# Designing a nanobody against an OmpR family response regulator

The surface our nanobody covers is formed by helices and a neighboring strand, with a hydrophobic patch bordered by charged side chains. It belongs to a DNA-binding response regulator of the OmpR family, from Cytophagales.

Target sequence: MKIVIIEDEVDLGILMRKFLQRQIQDSSSNSIKIATTLADGLAFIEEIKPNWVLLDNNLPDGKGLDNIESIKAFESNPHIIMMSAMTNLREEAIRRGADHFLDKPISFTEIKKILEAE

Starting nanobody: QVQLQESGGGLVQAGGSLRLSCAASGSISSNRIMGWYRQAPGKEREFVAGILSNGRTFYADSVKGRFTISRDNAKNTVYLQMNSLKPEDTAVYYCAVGEWVAGSRAYLEAKYYDYWGQGTQVTVSS

Folding the sequences together gives this model.
């Protein structure tokens, strides 16, 4: 399983990675990358070809919402979990191609359920 | 689980050189940074140098130009070449493995390092 987390809050990104690592069987083939910018996140998506992208909306170099379509267009066609405190973005995020939308503050239990269903 | 074992510490005169080694047991993900911290008596642990699996390196300002970090991925081992040593470099040197977060300075903070060695003493006499 390959995951890219695009989240500018470092502590949150690390907590999400640690949680996800415990949910995945320990394997040298899994990869969970954290980027604090869209630019670094998009570079990781190209590099590791992830199954999943956890995407925050408010990032230093733009809005996650505006990048959903381009992320879905990558070769790996990752599942996108959009994360935002602005709940009014849910319908637009899904319309643009996000597979899931989670309100902040993030429930790690909900992330686990999403990963297990897919 | 990762276990880390340092070697190569010792007593050296100022201006001299030492090479530290850190052998890691267990699998280390490419999501990790491997590096060195040091702790002088009565002081907090401080970042010295770090290296990523792709070879990118990071240094504290106080050691730039004197210390070189390197990595042998096949041996799962990290090295710290310390040249032009000063009495101020006297400390216990710890190998550490921590979280790598691209675009952040998390690597400078000890709280993001999950695995630590027992430490090796470096003493620089004047």
């Amino acid at each position: 399983m390959k995951i890219v987390i695009i989240e500018d809050e470092v502590d949150l990104g690390i907590l999400m990675r640690k949680f996800l690592q415990r949910q995945i069987q320990d394997s040298s083939s899994n990869s969970i990358k954290i980027a604090t910018t869209l630019a670094d996140g998009l570079a990781f998506i190209e590099e590791i070809k992830p199954n999943w992208v956890l995407l925050d909306n408010n990032l230093p170099d733009g809005k996650g919402l505006d990048n959903i379509e381009s992320i879905k267009a990558f070769e790996s066609n990752p599942h996108i979990i959009m994360m935002s405190a602005m709940t009014n973005l849910r319908e637009e995020a899904i319309r643009r191609g996000a597979d899931h939308f989670l309100d902040k503050p993030i429930s790690f239990t909900e992330i686990k359920k999403i990963l297990e269903a897919e | 689980q990762v276990q880390l074992q340092e070697s190569g510490g010792g007593l050296v005169q100022a201006g001299g050189s030492l090479r530290l080694s850190c052998a890691a047991s267990g699998s280390i993900s490419s999501n990790r940074i491997m590096g060195w911290y040091r702790q002088a008596p009565g002081k907090e642990r401080e970042f010295v140098a770090g290296i990523l699996s792709n070879g990118r390196t990071f240094y504290a300002d106080s050691v730039k130009g004197r210390f070189t970090i390197s990595r042998d991925n096949a041996k799962n081992t990290v090295y710290l070449q310390m040249n032009s040593l000063k009495p101020e470099d006297t400390a216990v040197y710890y190998c550490a493995v921590g979280e790598w977060v691209a675009g952040s300075r998390a690597y400078l903070e000890a709280k993001y390092y999950d695995y630590w060695g027992q430490g090796t003493q470096v003493t620089v006499s004047s």

We number residues sequentially along each chain, without an antibody numbering scheme. At the outset, the nanobody's CDR3 lies across the target's Val10, Ile14 and Ile34, while CDR1 sits by the target's Arg17 and Lys33. Every structure and outcome here is a model's prediction, plausible but untested by experiment.

Each variant changes one nanobody residue and is compared with the incumbent, the best design so far.

## 1. Asn31→Leu

We begin in CDR1, where Asn31→Leu gives a predicted loss. Asparagine rests against the target's Arg17 and hydrogen-bonds to the backbone of its Ile32. Leucine's side chain cannot make that bond, which may be why the model finds no reliable placement for it. We keep the starting design.

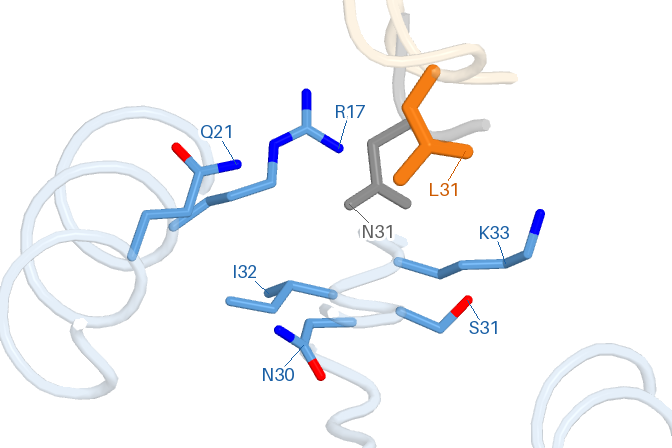
Asn31→Leu near the target's Arg17, Ile32 and Lys33, with the old side chain gray, the new one orange and target residues blue. Throughout, dashed lines are the polar contacts of just the one model drawn; the text counts only contacts that most of the models share.

## 2. Val101→Ile

In CDR3, Val101→Ile is computed to be unfavorable. Both side chains nestle against the target's Val10, Ile14 and Ile34, so the contacts offer no explanation. Perhaps valine already fills the available space. It stays.

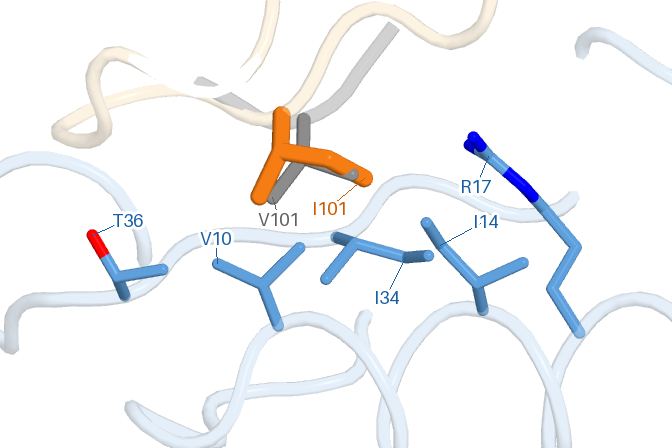
Val101→Ile beside the target's Val10, Ile14 and Ile34.

## 3. Arg32→Leu

Arg32→Leu, in CDR1, brings a predicted gain. Neither residue makes lasting contact with the target, although the nanobody's Glu99 acquires a salt bridge to the target's Lys18. The effect is presumably indirect, perhaps from shedding positive charge while facing a partly basic surface. This variant becomes the incumbent.

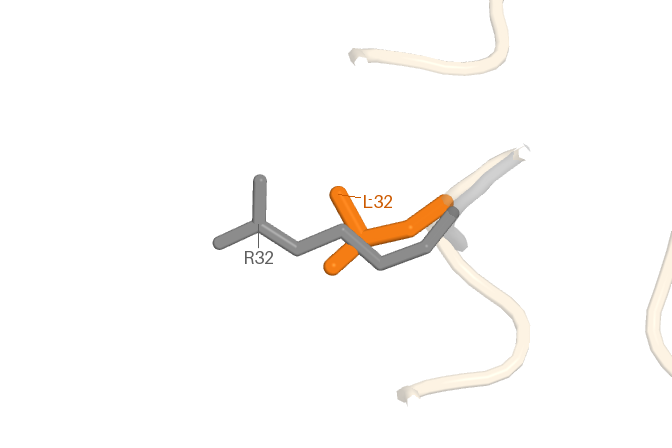
Arg32→Leu, with no target residue close enough to draw.

## 4. Asn31→Arg

With Asn31→Arg we see a large predicted loss. Asparagine touches the target's Arg17 and Ile32 and bonds to the latter's backbone, whereas arginine has no dependable modelled position. A long, positive side chain probably fits poorly near the target's Arg17 and Lys33. The incumbent stands.

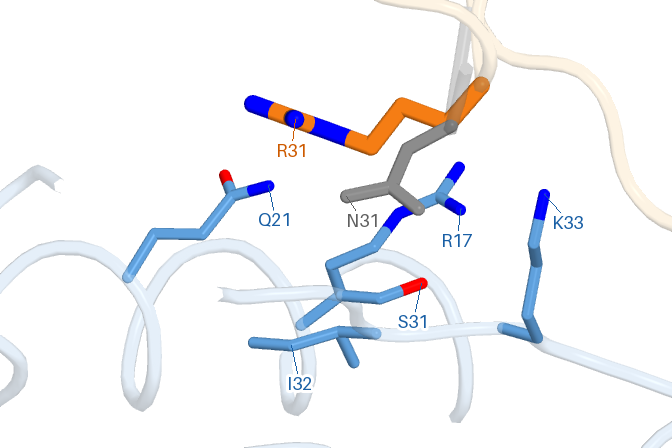
Asn31→Arg near the target's Arg17, Ile32 and Lys33.

## 5. Tyr112→Arg

The CDR3 change Tyr112→Arg is computed to be unfavorable. Tyrosine covers the target's Val10, Asp11 and Ile14 and hydrogen-bonds to Asp11. Arginine forms a salt bridge with Asp11 and still reaches Ile14, but both it and the nanobody's Val101 lose touch with Val10, and the bridge from Glu99 to the target's Lys18 disappears. The new charge pair apparently cannot make up for these losses, so tyrosine remains.

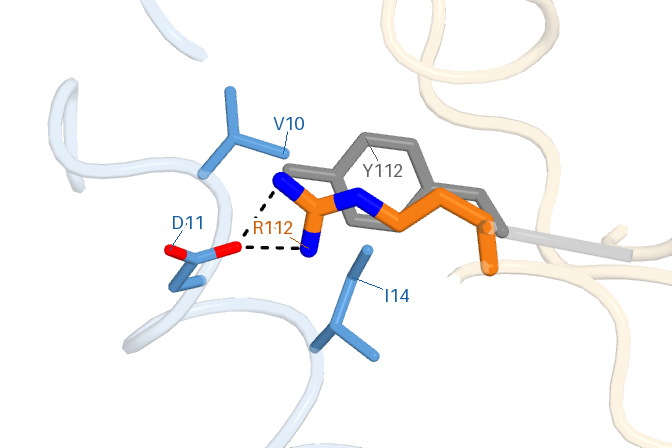
Tyr112→Arg against the target's Val10, Asp11 and Ile14.

## 6. Ser29→Asp

Back in CDR1, Ser29→Asp yields a predicted gain. Serine has no stable partner, while aspartate forms a salt bridge with the target's Arg17. The loop's other contacts shift: Ser30 gives up its bonds to the target's Lys33, and Asn31 trades its bond to the target's Ile32 backbone for one to the target's Ser31. Complementing Arg17 plausibly drives the gain, and we carry Asp29 forward.

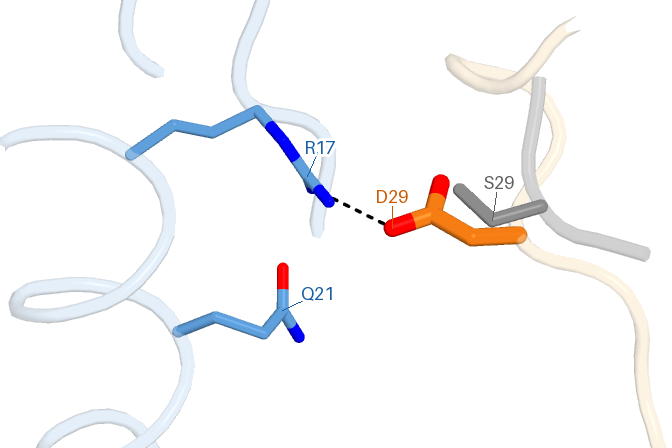
Ser29→Asp near the target's Arg17 and Gln21.

## 7. Trp100→Tyr

Trp100→Tyr, in CDR3, is computed to be favorable. Either ring only grazes the target's Ile34 and Phe44, and the one addition is packing between the nanobody's Asn31 and the target's Ile32. The contacts say little about why, though a smaller ring may let the loops settle better. Tyr100 joins the incumbent.

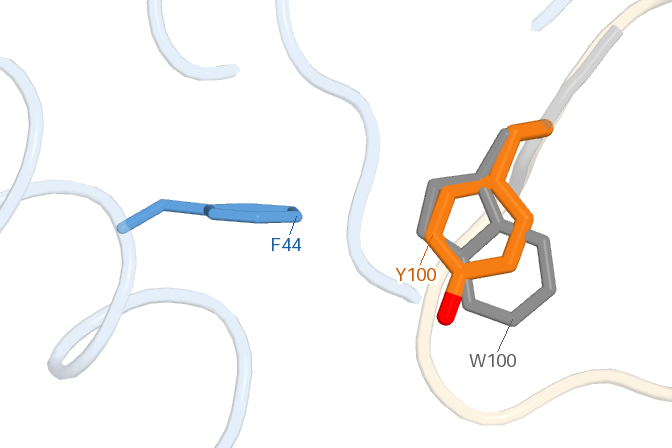
Trp100→Tyr near the target's Phe44.

## 8. Tyr112→Asn

A predicted loss follows from Tyr112→Asn. The short amide merely brushes the target's Ile14, giving up tyrosine's broad packing and its hydrogen bond to the target's Asp11. The nanobody's Lys111 now pairs with Asp11, but this seems a poor substitute for the ring. We retain tyrosine.

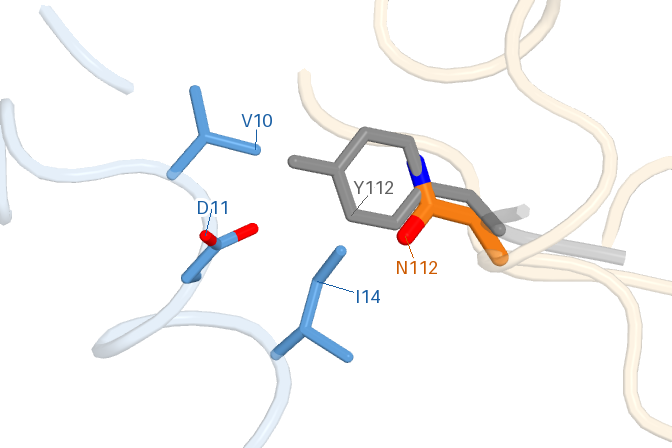
Tyr112→Asn by the target's Val10, Asp11 and Ile14.

## 9. Tyr100→Phe

Tyr100→Phe makes no appreciable predicted difference. Phenylalanine skims the target's Ile34 and Phe44 just as tyrosine does, suggesting that the hydroxyl contributes little. The incumbent keeps Tyr100.

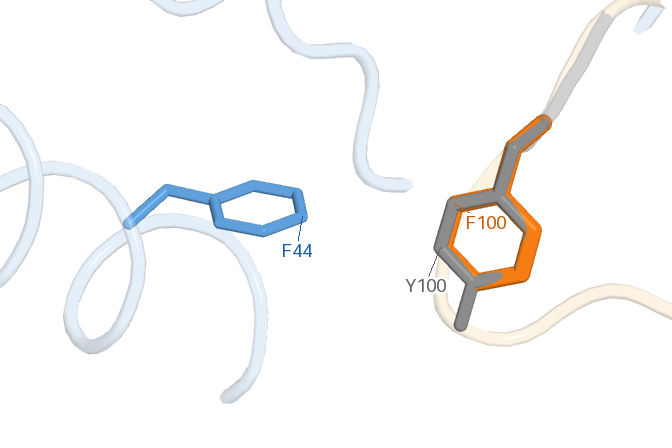
Tyr100→Phe near the target's Phe44.

## 10. Asp29→Tyr

Asp29→Tyr is computed to be about neutral. The salt bridge to the target's Arg17 goes, as do several contacts of the nanobody's Asn31. In exchange, tyrosine lies against the target's Gln21 and Asp26 and hydrogen-bonds to Asp26. This position seems to have more than one useful way to engage the target, so negative charge is not essential. Asp29 stays.

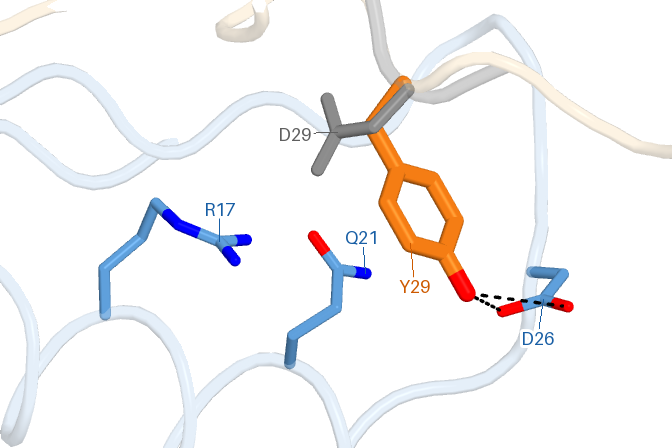
Asp29→Tyr among the target's Arg17, Gln21 and Asp26.

## 11. Tyr112→Met

For Tyr112→Met, the predicted loss is large. Methionine makes only glancing contact with the target's Asp11 and Ile14, and replaces neither tyrosine's packing on Val10 nor its hydrogen bond. Hydrophobicity alone seems insufficient. Taken with arginine and asparagine, this suggests that the site favors a flat ring with a polar tip, and we keep it.

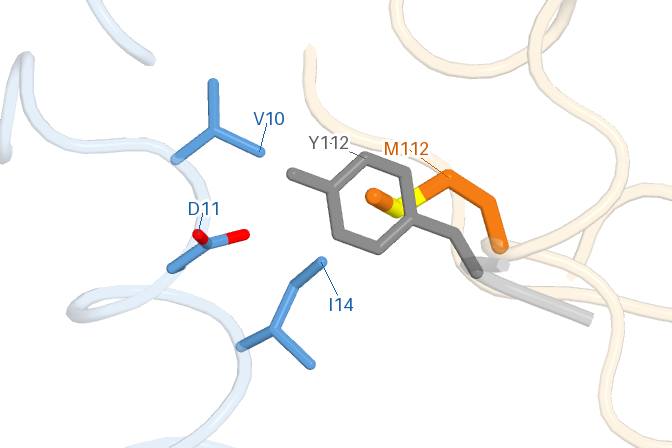
Tyr112→Met by the target's Val10, Asp11 and Ile14.

## 12. Ser104→Arg

Ser104→Arg, in CDR3, comes out as a predicted loss. Serine hardly meets the target's Val10 and Thr36, while arginine packs against both and bonds to the backbone of the target's Asp8. Elsewhere, the nanobody's Asn31 loses its packing on the target's Ile32. The added contacts do not explain the result, though immobilizing a long, flexible side chain may carry a cost. Serine is retained.

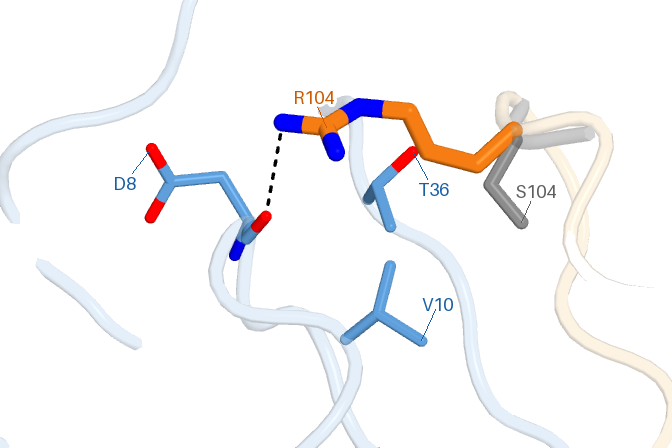
Ser104→Arg near the target's Asp8, Val10 and Thr36.

## 13. Asn31→Asp

Asn31→Asp is computed to be favorable. Like asparagine, aspartate lies along the target's Ser31, Ile32 and Lys33 and hydrogen-bonds to that serine. It also turns the hydrogen bond with Lys33 into a salt bridge and restores a bond to the Ile32 backbone. The likely advantage is a complementary charge in nearly the same shape. This is our new incumbent.

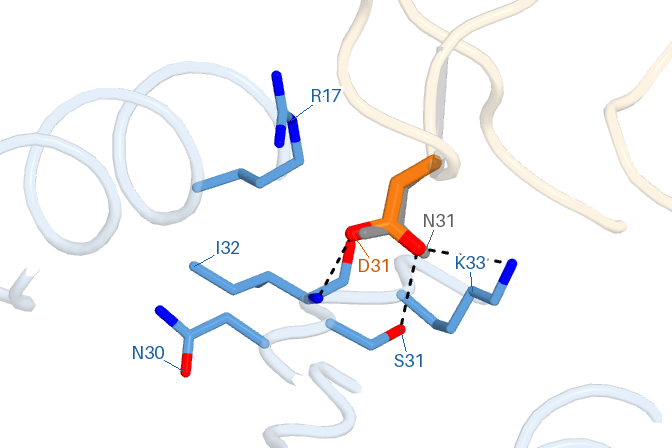
Asn31→Asp alongside the target's Ser31, Ile32 and Lys33.

## 14. Asp31→Glu

Asp31→Glu produces a predicted loss. One carbon longer, glutamate pairs with the target's Arg17 instead of Lys33. It still touches the target's Ile32, but loses the hydrogen bonds to that residue's backbone and to the target's Ser31. Length apparently matters as well as charge, and aspartate stays.

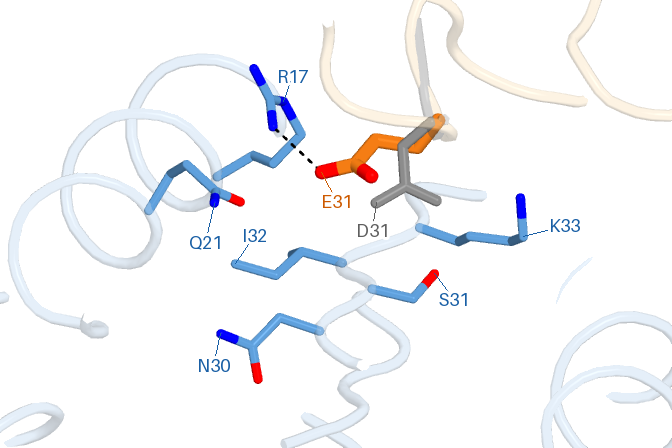
Asp31→Glu near the target's Arg17, Ser31, Ile32 and Lys33.

## 15. Gly103→Asp

In CDR3, Gly103→Asp is computed to be strongly unfavorable. Glycine's backbone hydrogen-bonds to the target's Thr36 and Asp40. Aspartate loses both bonds and puts a negative charge beside Asp40, while CDR1 rearranges and Asp29 loses its bridge to the target's Arg17. Repulsion and added bulk probably both contribute. We keep glycine.

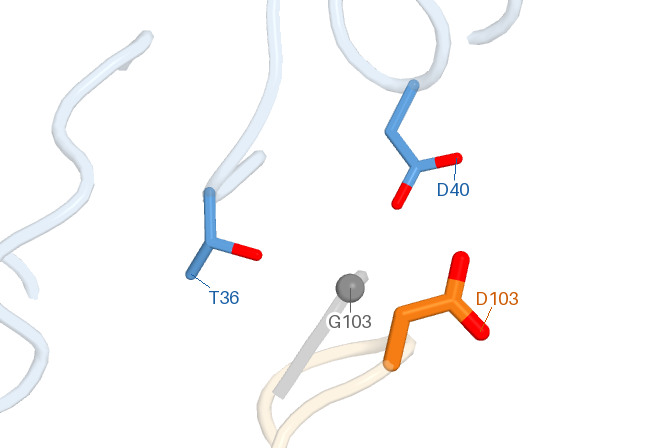
Gly103→Asp beside the target's Thr36 and Asp40.

## 16. Asp114→Arg

Reversing a CDR3 charge with Asp114→Arg leads to a predicted loss. Aspartate forms a salt bridge with the target's Lys18. Arginine packs against that lysine and bonds to the target's Gln21, but brings positive charge close to both Arg17 and Lys18, and the nanobody's Asp29 again loses its bridge. The electrostatic cost likely outweighs the new contacts, so the incumbent holds.

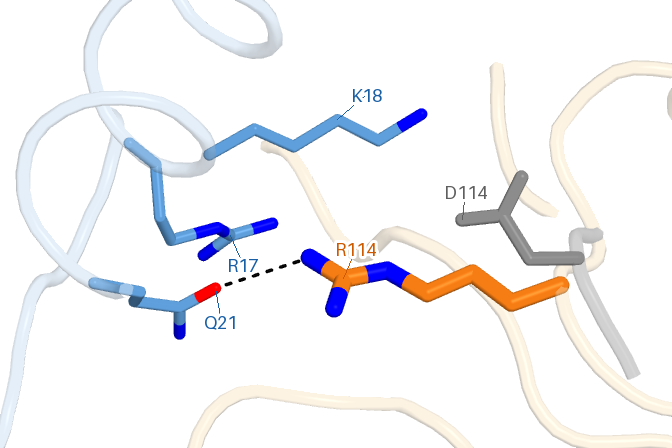
Asp114→Arg near the target's Arg17, Lys18 and Gln21.

## What this target wants

The best design carries Ser29→Asp/Asn31→Asp/Arg32→Leu/Trp100→Tyr. It shows a large predicted gain over the start, and its interface is modelled with confidence.

Final nanobody: QVQLQESGGGLVQAGGSLRLSCAASGSIDSDLIMGWYRQAPGKEREFVAGILSNGRTFYADSVKGRFTISRDNAKNTVYLQMNSLKPEDTAVYYCAVGEYVAGSRAYLEAKYYDYWGQGTQVTVSS

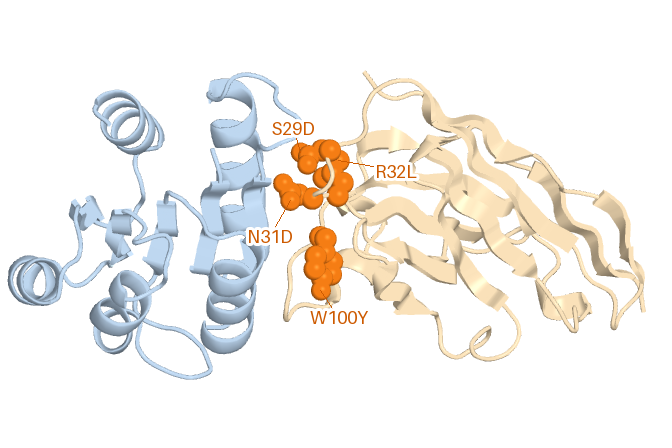
The final complex, with the target pale blue, the nanobody pale orange and side chains that differ from the start as orange spheres.

The predictions favor a close fit over the target's Val10, Ile14 and Ile34. That means valine rather than isoleucine at nanobody position 101, and tyrosine at 112, combining packing with a hydrogen bond to the target's Asp11. Between these positions, the backbone of Ala102 and Gly103 bonds to the target's Ile34, Thr36 and Asp40. Alanine is never varied here, but glycine is much preferred to aspartate.

Facing the target's Arg17, Lys18 and Lys33, the predictions favor the nanobody's acidic residues: Asp29, Asp31, Asp114 and the unvaried Glu99. Position 31 wants a short, polar side chain, ideally aspartate, while position 29 accepts tyrosine about equally well. Where direct contact is scant, leucine is preferred to arginine at 32, and tyrosine or phenylalanine to tryptophan at 100.

What they advise against is positive charge beside that basic patch, negative charge beside the target's Asp40, and longer side chains at nanobody positions 31, 101 and 104, even where the extra length adds contacts.